The surface this binder covers is a mostly helical face of a bacterial MarR family EPS-associated transcriptional regulator, where a strip of hydrophobic side chains runs between charged and polar ones. The design is a 66-residue minibinder that lays two helices across it. Every structure and binding outcome here is computed, and none is measured.

Target sequence: MNERRIPDEVRYGLLKYLEQHPDASQRDLARELGVSVGKINYCVRALTAKGLVKADAFKNSRNKSAYMYVLTPKGIEAKIQLTYEFLRWKITEHDILLDQIEALRREIKSFDGEENSATEQPA

Starting binder, which is the initial lead: MRTERGKEFVEELRKGLAEERRFALERVDDEGSPRVDAAFARPFEFLSEYRERLEREERAEEERED

A model of the two together, with the target as the first chain:
Amino acid sequence: MNERRIPDEVRYGLLKYLEQHPDASQRDLARELGVSVGKINYCVRALTAKGLVKADAFKNSRNKSAYMYVLTPKGIEAKIQLTYEFLRWKITEHDILLDQIEALRREIKSFDGEENSATEQPA
Amino acid sequence: MRTERGKEFVEELRKGLAEERRFALERVDDEGSPRVDAAFARPFEFLSEYRERLEREERAEEERED
């Protein structure tokens, strides 16, 4: 991976993980997504600036400056758009694989050298 | 067999998408719910279109019987 930019995959992973774990720290996000904390910080700030995420400061007796990163409805919509893009890509990959398997099946059948109706094919 | 595997794959994707939809709608109020729900229309429609394609291929395979 030679990306200097934040790829769509990282953006998707961030939105998805925050949807499920709004109390995740930036270190948690970095560990989960396999990127630096600096990149996480940059991405979270970019998403916040676009109105996709809100950083809610909250406190409890154990933690003076904990953050909760909450997806806005716009943020959830953005995640769904990325889901759709990845879904299209996955279907395309799956179609290609199936075509390759079918081509191999035809090669195996031609090795038999017997074109016949004796194969189970009454349909 | 090819189309059967494709239909299984689509069903897995659809189940996952339905789960994501339920989860997302639980996280928004009535004000945000229409936007989130509307956003799911496109991916679900895409999966339905792909399943219909696989069903057409399955019928074509049955007609080709060897």

Round 1 makes the replacements E20D, Y50R and E65A. Binder E20 forms salt bridges with target K16 and K79, Y50 lies against target I91 and hydrogen-bonds to D95, and E65 has no stable partner. This binder is predicted to bind far more weakly than the current lead. No reliable pose emerges, so the responsibility cannot be apportioned.

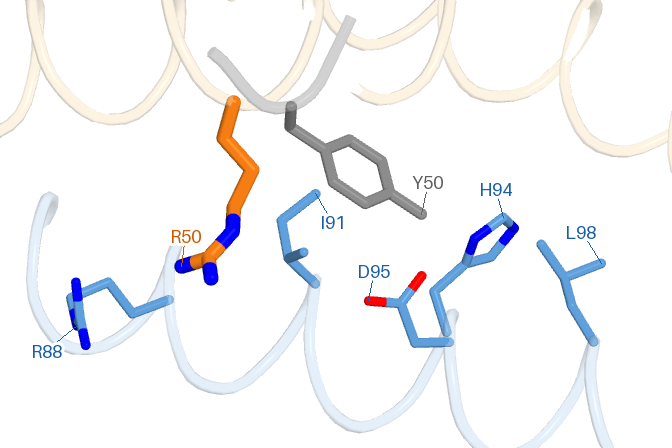
Y50R overlaid on the earlier pose near target I91, H94 and D95, with the old side chain gray, the new one orange and target residues blue. Dashes in these pictures mark polar contacts in a single prediction; only those that persist from model to model count as bonds in the text.

Round 2 tries R5N, F40R and P43V. Binder R5 grazes target H94, while F40 rests on target I80 and P43 on target Y84. With these replacements, predicted affinity drops sharply. The binder's placement becomes uncertain, possibly because a charge now faces hydrophobic I80.

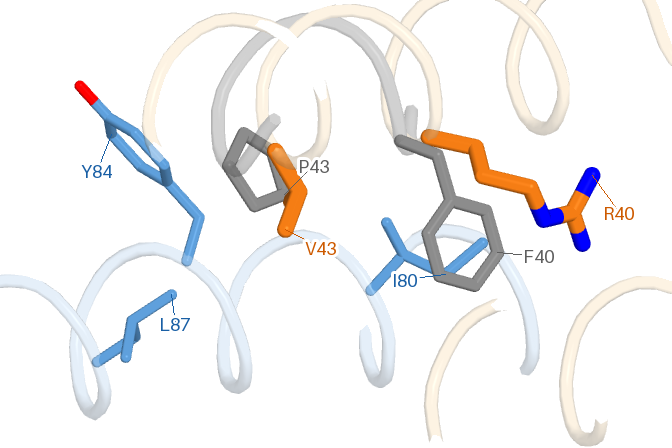
P43V and F40R beside target I80, Y84 and L87.

Round 3 combines A39L, F40R and Y50R. The alanine touches target E77 and I80, the phenylalanine I80, and the tyrosine I91 and D95. The variant is modelled as a far worse binder than the current lead. It docks unreliably, and either aromatic-to-arginine replacement could be the cause.

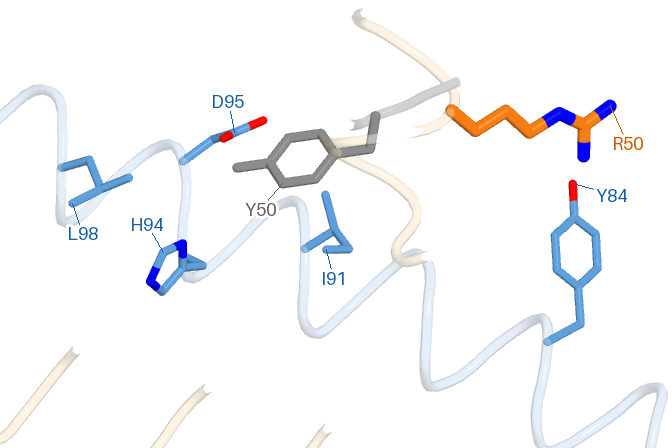
Y50R superimposed on the earlier pose, with target Y84, I91 and D95.

Round 4 tests Y50R alone, changing the second-helix residue that meets target I91 and D95. Predicted binding is far weaker than the current lead's. This replacement suffices to lose a dependable pose. Arginine could in principle pair with D95, but it apparently cannot stand in for the tyrosine's ring and hydroxyl.

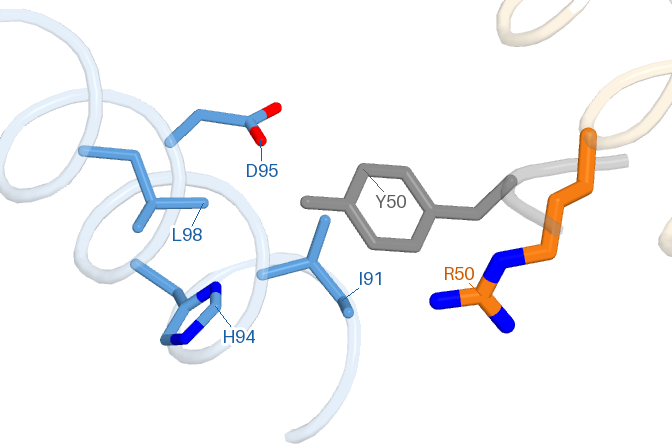
Y50R laid onto the earlier pose, facing target I91, H94, D95 and L98.

Round 5 makes F46L, where the binder's ring sits among target Y84, R88 and I91. Affinity is expected to stay about the same, and the lead is unchanged. Leucine keeps those partners and adds target L87, while elsewhere hydrogen bonds appear and a salt bridge and some packing go. Aromaticity seems unnecessary here.

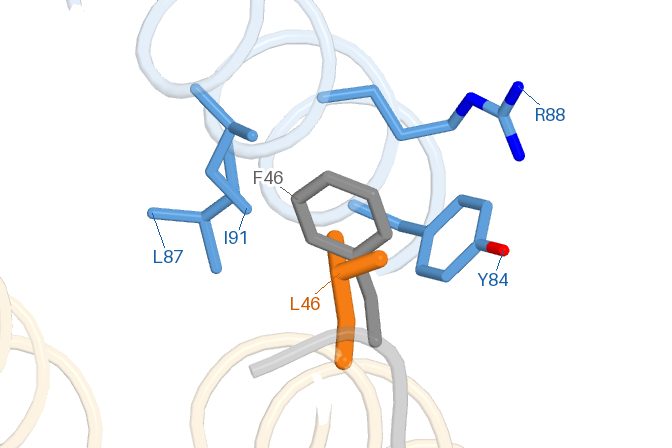
F46L among target Y84, L87, R88 and I91.

Round 6 pairs P43L with F46V. Both old residues touch target Y84, and the phenylalanine also reaches R88 and I91. The prediction is a far worse binder than the current lead. Binder L43 meets target T83, Y84 and L87, but V46 reaches only Y84 and L87. Valine may be too short, or replacing the proline may shift the helix.

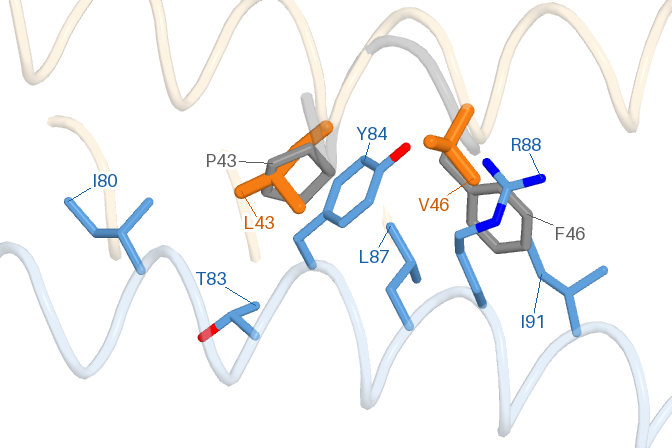
F46V and P43L with target T83, Y84, L87, R88 and I91.

Round 7 evaluates F40Y, at the binder ring resting on target I80. This design is predicted to bind more strongly and becomes the current lead. Tyrosine keeps that packing and adds a hydrogen bond to target K79, while binder E20 gains one to target T83. Despite some packing lost elsewhere, a hydroxyl-bearing ring seems to suit this border between hydrophobic and charged surface.

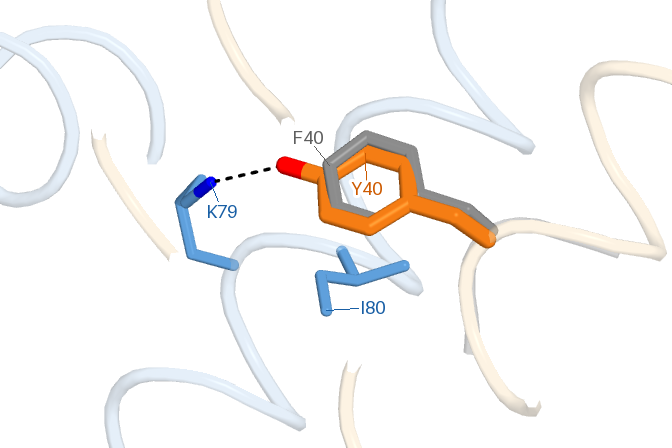
F40Y next to target K79 and I80.

Round 8 introduces F9T and R27T in the first helix. Binder F9 covers target K90, I91 and H94, and R27 hydrogen-bonds to the backbone of target E19. Computed affinity falls steeply. T9 hydrogen-bonds to H94 but loses the other partners, and T27 touches target I76 instead of E19. Both threonines probably lack the necessary reach.

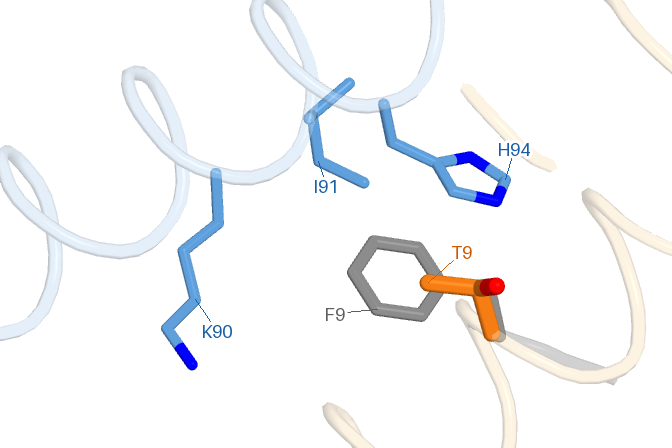
F9T opposite target K90, I91 and H94.

Round 9 tries G6L and A24I. The glycine only skims target H94, and the alanine skims target E19, I76 and K79. The variant comes out as a far worse predicted binder. With no trustworthy pose, crowding at one or both sites is only a guess.

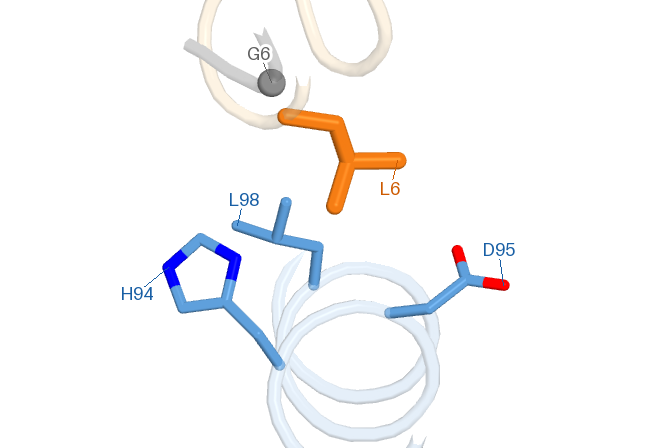
G6L near target H94, D95 and L98.

Round 10 makes R5Q, F9W and Y50R. Binder R5 brushes target H94, F9 covers target K90, I91 and H94, and Y50 meets target I91 and D95. Modelled binding is far weaker than the current lead's. Docking is again uncertain, and since Y50R did that alone, little can be learned about its companions.

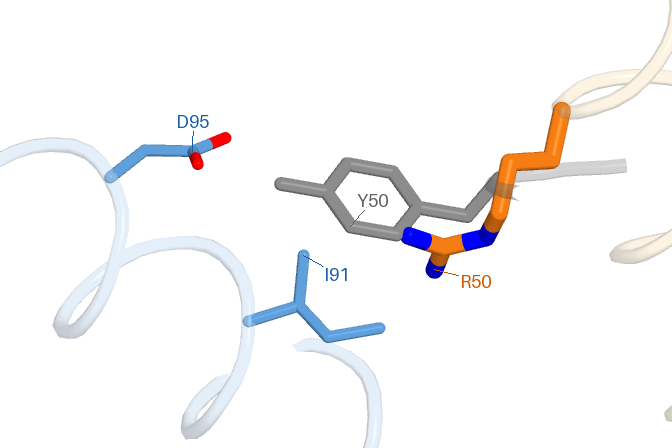
Y50R mapped onto the earlier pose, with target I91 and D95.

Round 11 tests A24S alone, at the alanine lightly touching target E19, I76 and K79. Affinity is predicted to decrease greatly. There is no convincing pose, so contacts cannot explain why one hydroxyl costs so much.

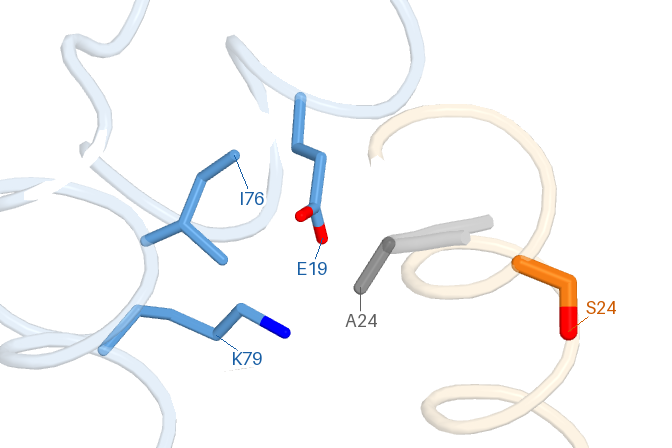
A24S placed on the earlier pose beside target E19, I76 and K79.

Round 12 combines A39L and F46L. The alanine touches target I80, and the phenylalanine target Y84, R88 and I91. The variant is a better predicted binder, and both replacements carry forward. Binder L39 spans target E77 and I80, L46 adds target L87, and Y50 gains a hydrogen bond to target H94, though E20 loses its salt bridge to target K16. Fuller packing by L39 may be what helps, since F46L was neutral earlier, but that was on a different lead.

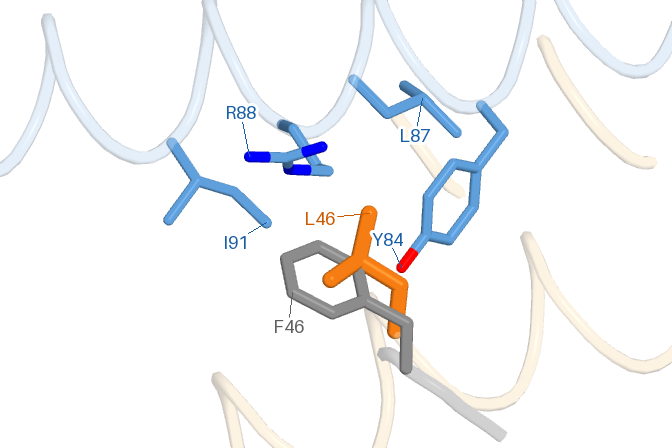
F46L surrounded by target Y84, L87, R88 and I91.

Round 13 brings A24S, R35K and A38E. Binder A24 grazes target E19 and K79, R35 forms a salt bridge with target E77, and A38 has no lasting contact. Predicted affinity increases, and all three join the current lead. S24 hydrogen-bonds to E19 and K79, binder E20 regains its bridge to target K16, and neither K35 nor E38 steadily engages the target. The serine's bonds are a tempting explanation, but A24S alone fared badly in round 11, so any benefit apparently depends on the surrounding sequence.

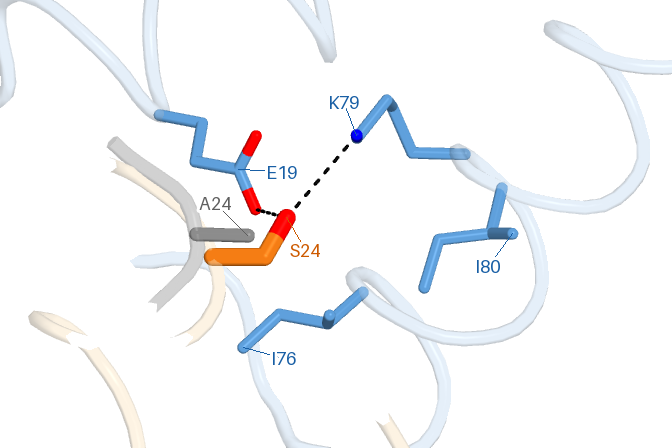
A24S with target E19, I76, K79 and I80.

Round 14 makes S24D and R27K. The serine bonds to target E19 and K79, while the arginine holds the backbone of target E19 and lies against P22. This variant is computed to be a far worse binder. Its pose is unresolved. Aspartate may repel E19, and lysine may not reproduce arginine's backbone bond.

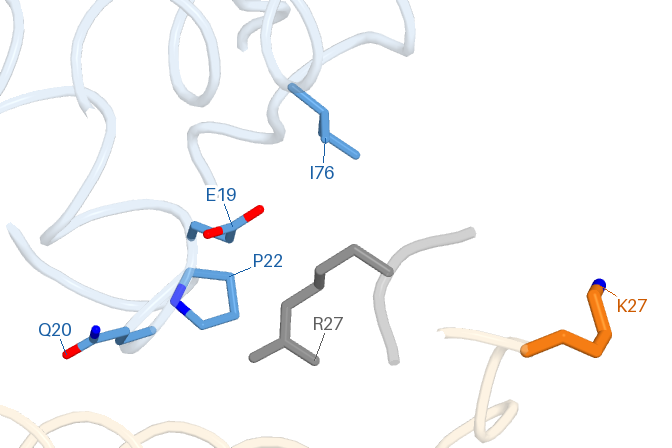
R27K overlaid on the earlier pose near target E19, Q20 and P22.

Round 15 evaluates R2E and R53F. Binder R2 leans on target L98, and R53 pairs with target D95. Predicted binding is about as strong as that of the current lead, which stays. E2 finds a salt bridge with target R105, F53 hardly reaches D95, and binder Y50 loses its hydrogen bond to D95. The gains and losses may cancel.

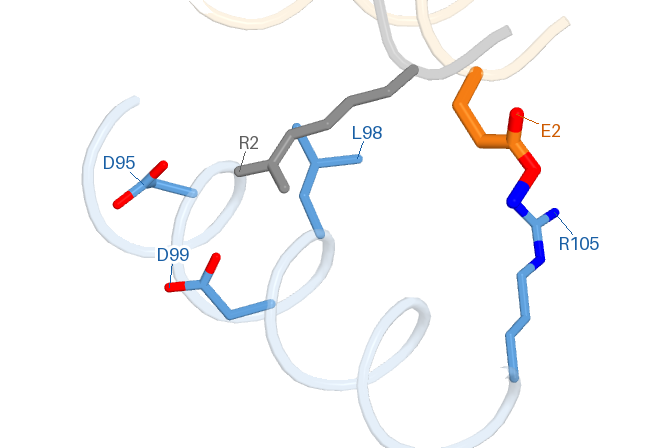
R2E with target D95, L98, D99 and R105.

Round 16 pairs F23I with Y50R. Binder F23 lies over target E19 and Q20, and Y50 now contacts target I91, H94 and D95. Expected affinity falls a long way. No credible pose remains, consistent with Y50R alone, so the effect of F23I is hidden.

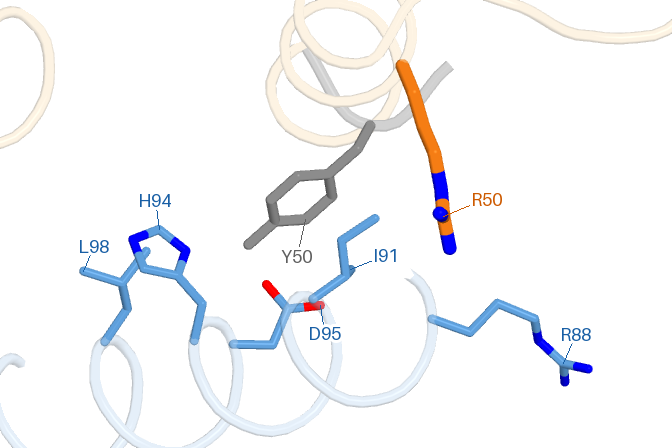
Y50R set onto the earlier pose among target R88, I91, H94 and D95.

Round 17 tries F9S, L39H and R53K. The phenylalanine covers target K90, I91 and H94, the leucine meets target E77 and I80, and the arginine pairs with target D95. The modelled result is a far worse binder. It cannot be placed reliably, plausibly because two hydrophobic contacts turn polar at once.

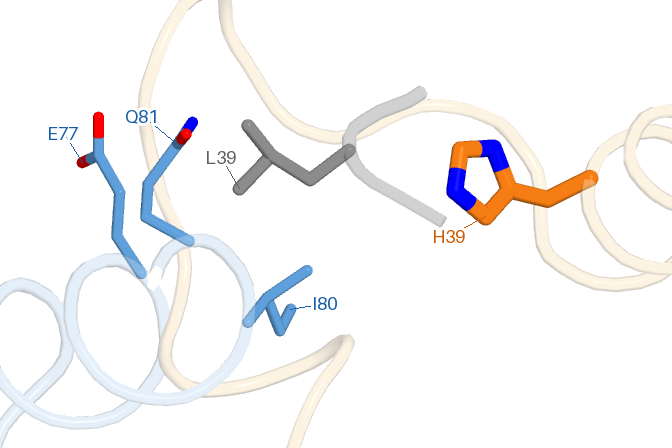
L39H superimposed on the earlier pose beside target E77, I80 and Q81.

Round 18 makes E20K, L39F and L47G. Binder E20 bridges to target K16 and K79 and hydrogen-bonds to Y12 and T83. Binder L39 touches target E77 and I80, and L47 touches target L87. This design is predicted to bind far more weakly. It has no settled pose. Putting lysine between two target lysines is an obvious suspect, although glycine could also loosen the helix.

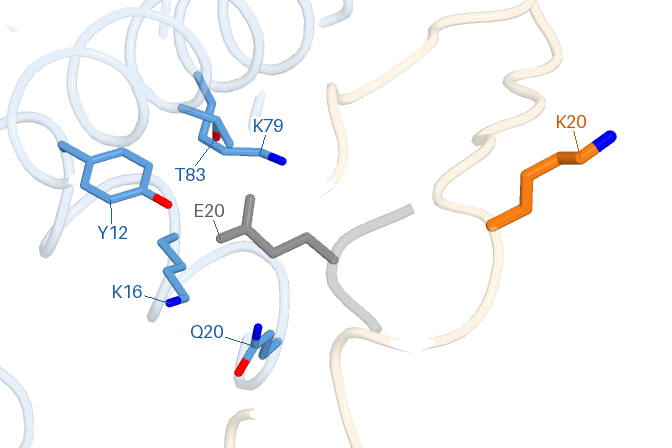
E20K laid onto the earlier pose, with target Y12, K16, K79 and T83.

Round 19 combines L46W and Y50Q. The leucine sits among target Y84, L87, R88 and I91, while the tyrosine rests on target I91 and bonds to H94 and D95. Affinity is predicted to decrease. W46 keeps the leucine's partners, but Q50 retains only I91. The lost hydrogen bonds are a likely cause, though tryptophan's bulk may contribute.

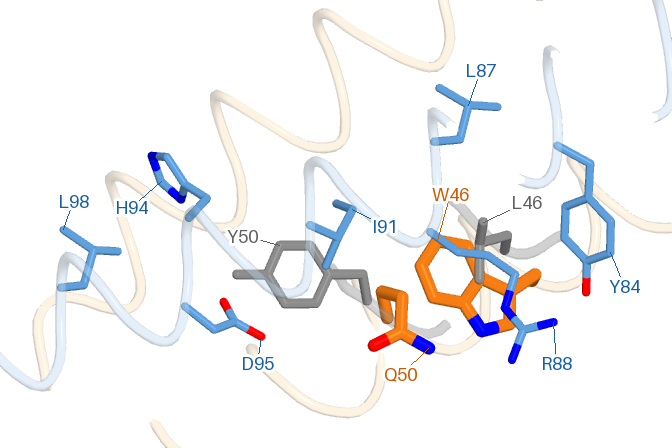
L46W and Y50Q facing target Y84, L87, R88, I91, H94 and D95.

The best design overall is the lead from round 13. It carries A24S, R35K, A38E, A39L, F40Y and F46L, has a confidently modelled interface, and is predicted to bind far better than the start.

Final sequence: MRTERGKEFVEELRKGLAEERRFSLERVDDEGSPKVDELYARPFELLSEYRERLEREERAEEERED

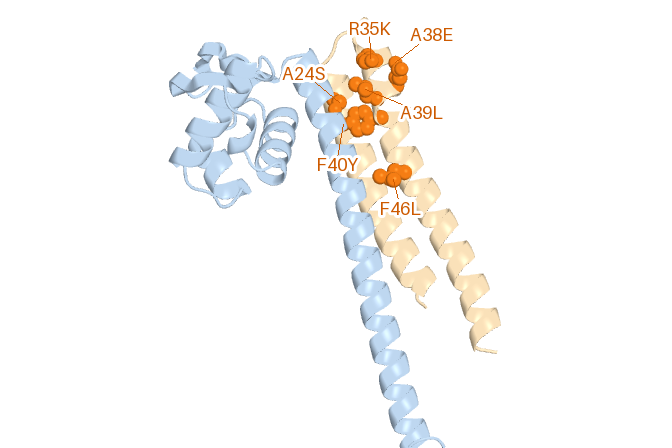
The whole final complex, with the target pale blue, the binder pale orange and side chains that differ from the start as orange spheres.

For this target, the predictions favor hydrophobic cover along its I80, Y84, L87 and I91, supplied by binder F9, L39, Y40, L46 and Y50 with support from L13, L17, P43 and L47. Position 46 accepts leucine or phenylalanine. Tyrosine is favored at 40 and 50, where the ring packs and the hydroxyl can reach a polar neighbor: target K79 for the former, and target H94 and D95 for the latter.

On the polar patch, the models favor glutamate at binder position 20, between target K16 and K79, and arginine at 27, against the backbone of target E19. Binder position 24 appears to need a small residue, with serine favored only alongside the later replacements.

The clearest thing to avoid is arginine at binder position 50. Designs with arginine at 40, small polar residues at 9, aspartate or lysine at 20, isoleucine or aspartate at 24, or valine at 46 are also predicted to bind far worse, though each of those was tested only together with other replacements.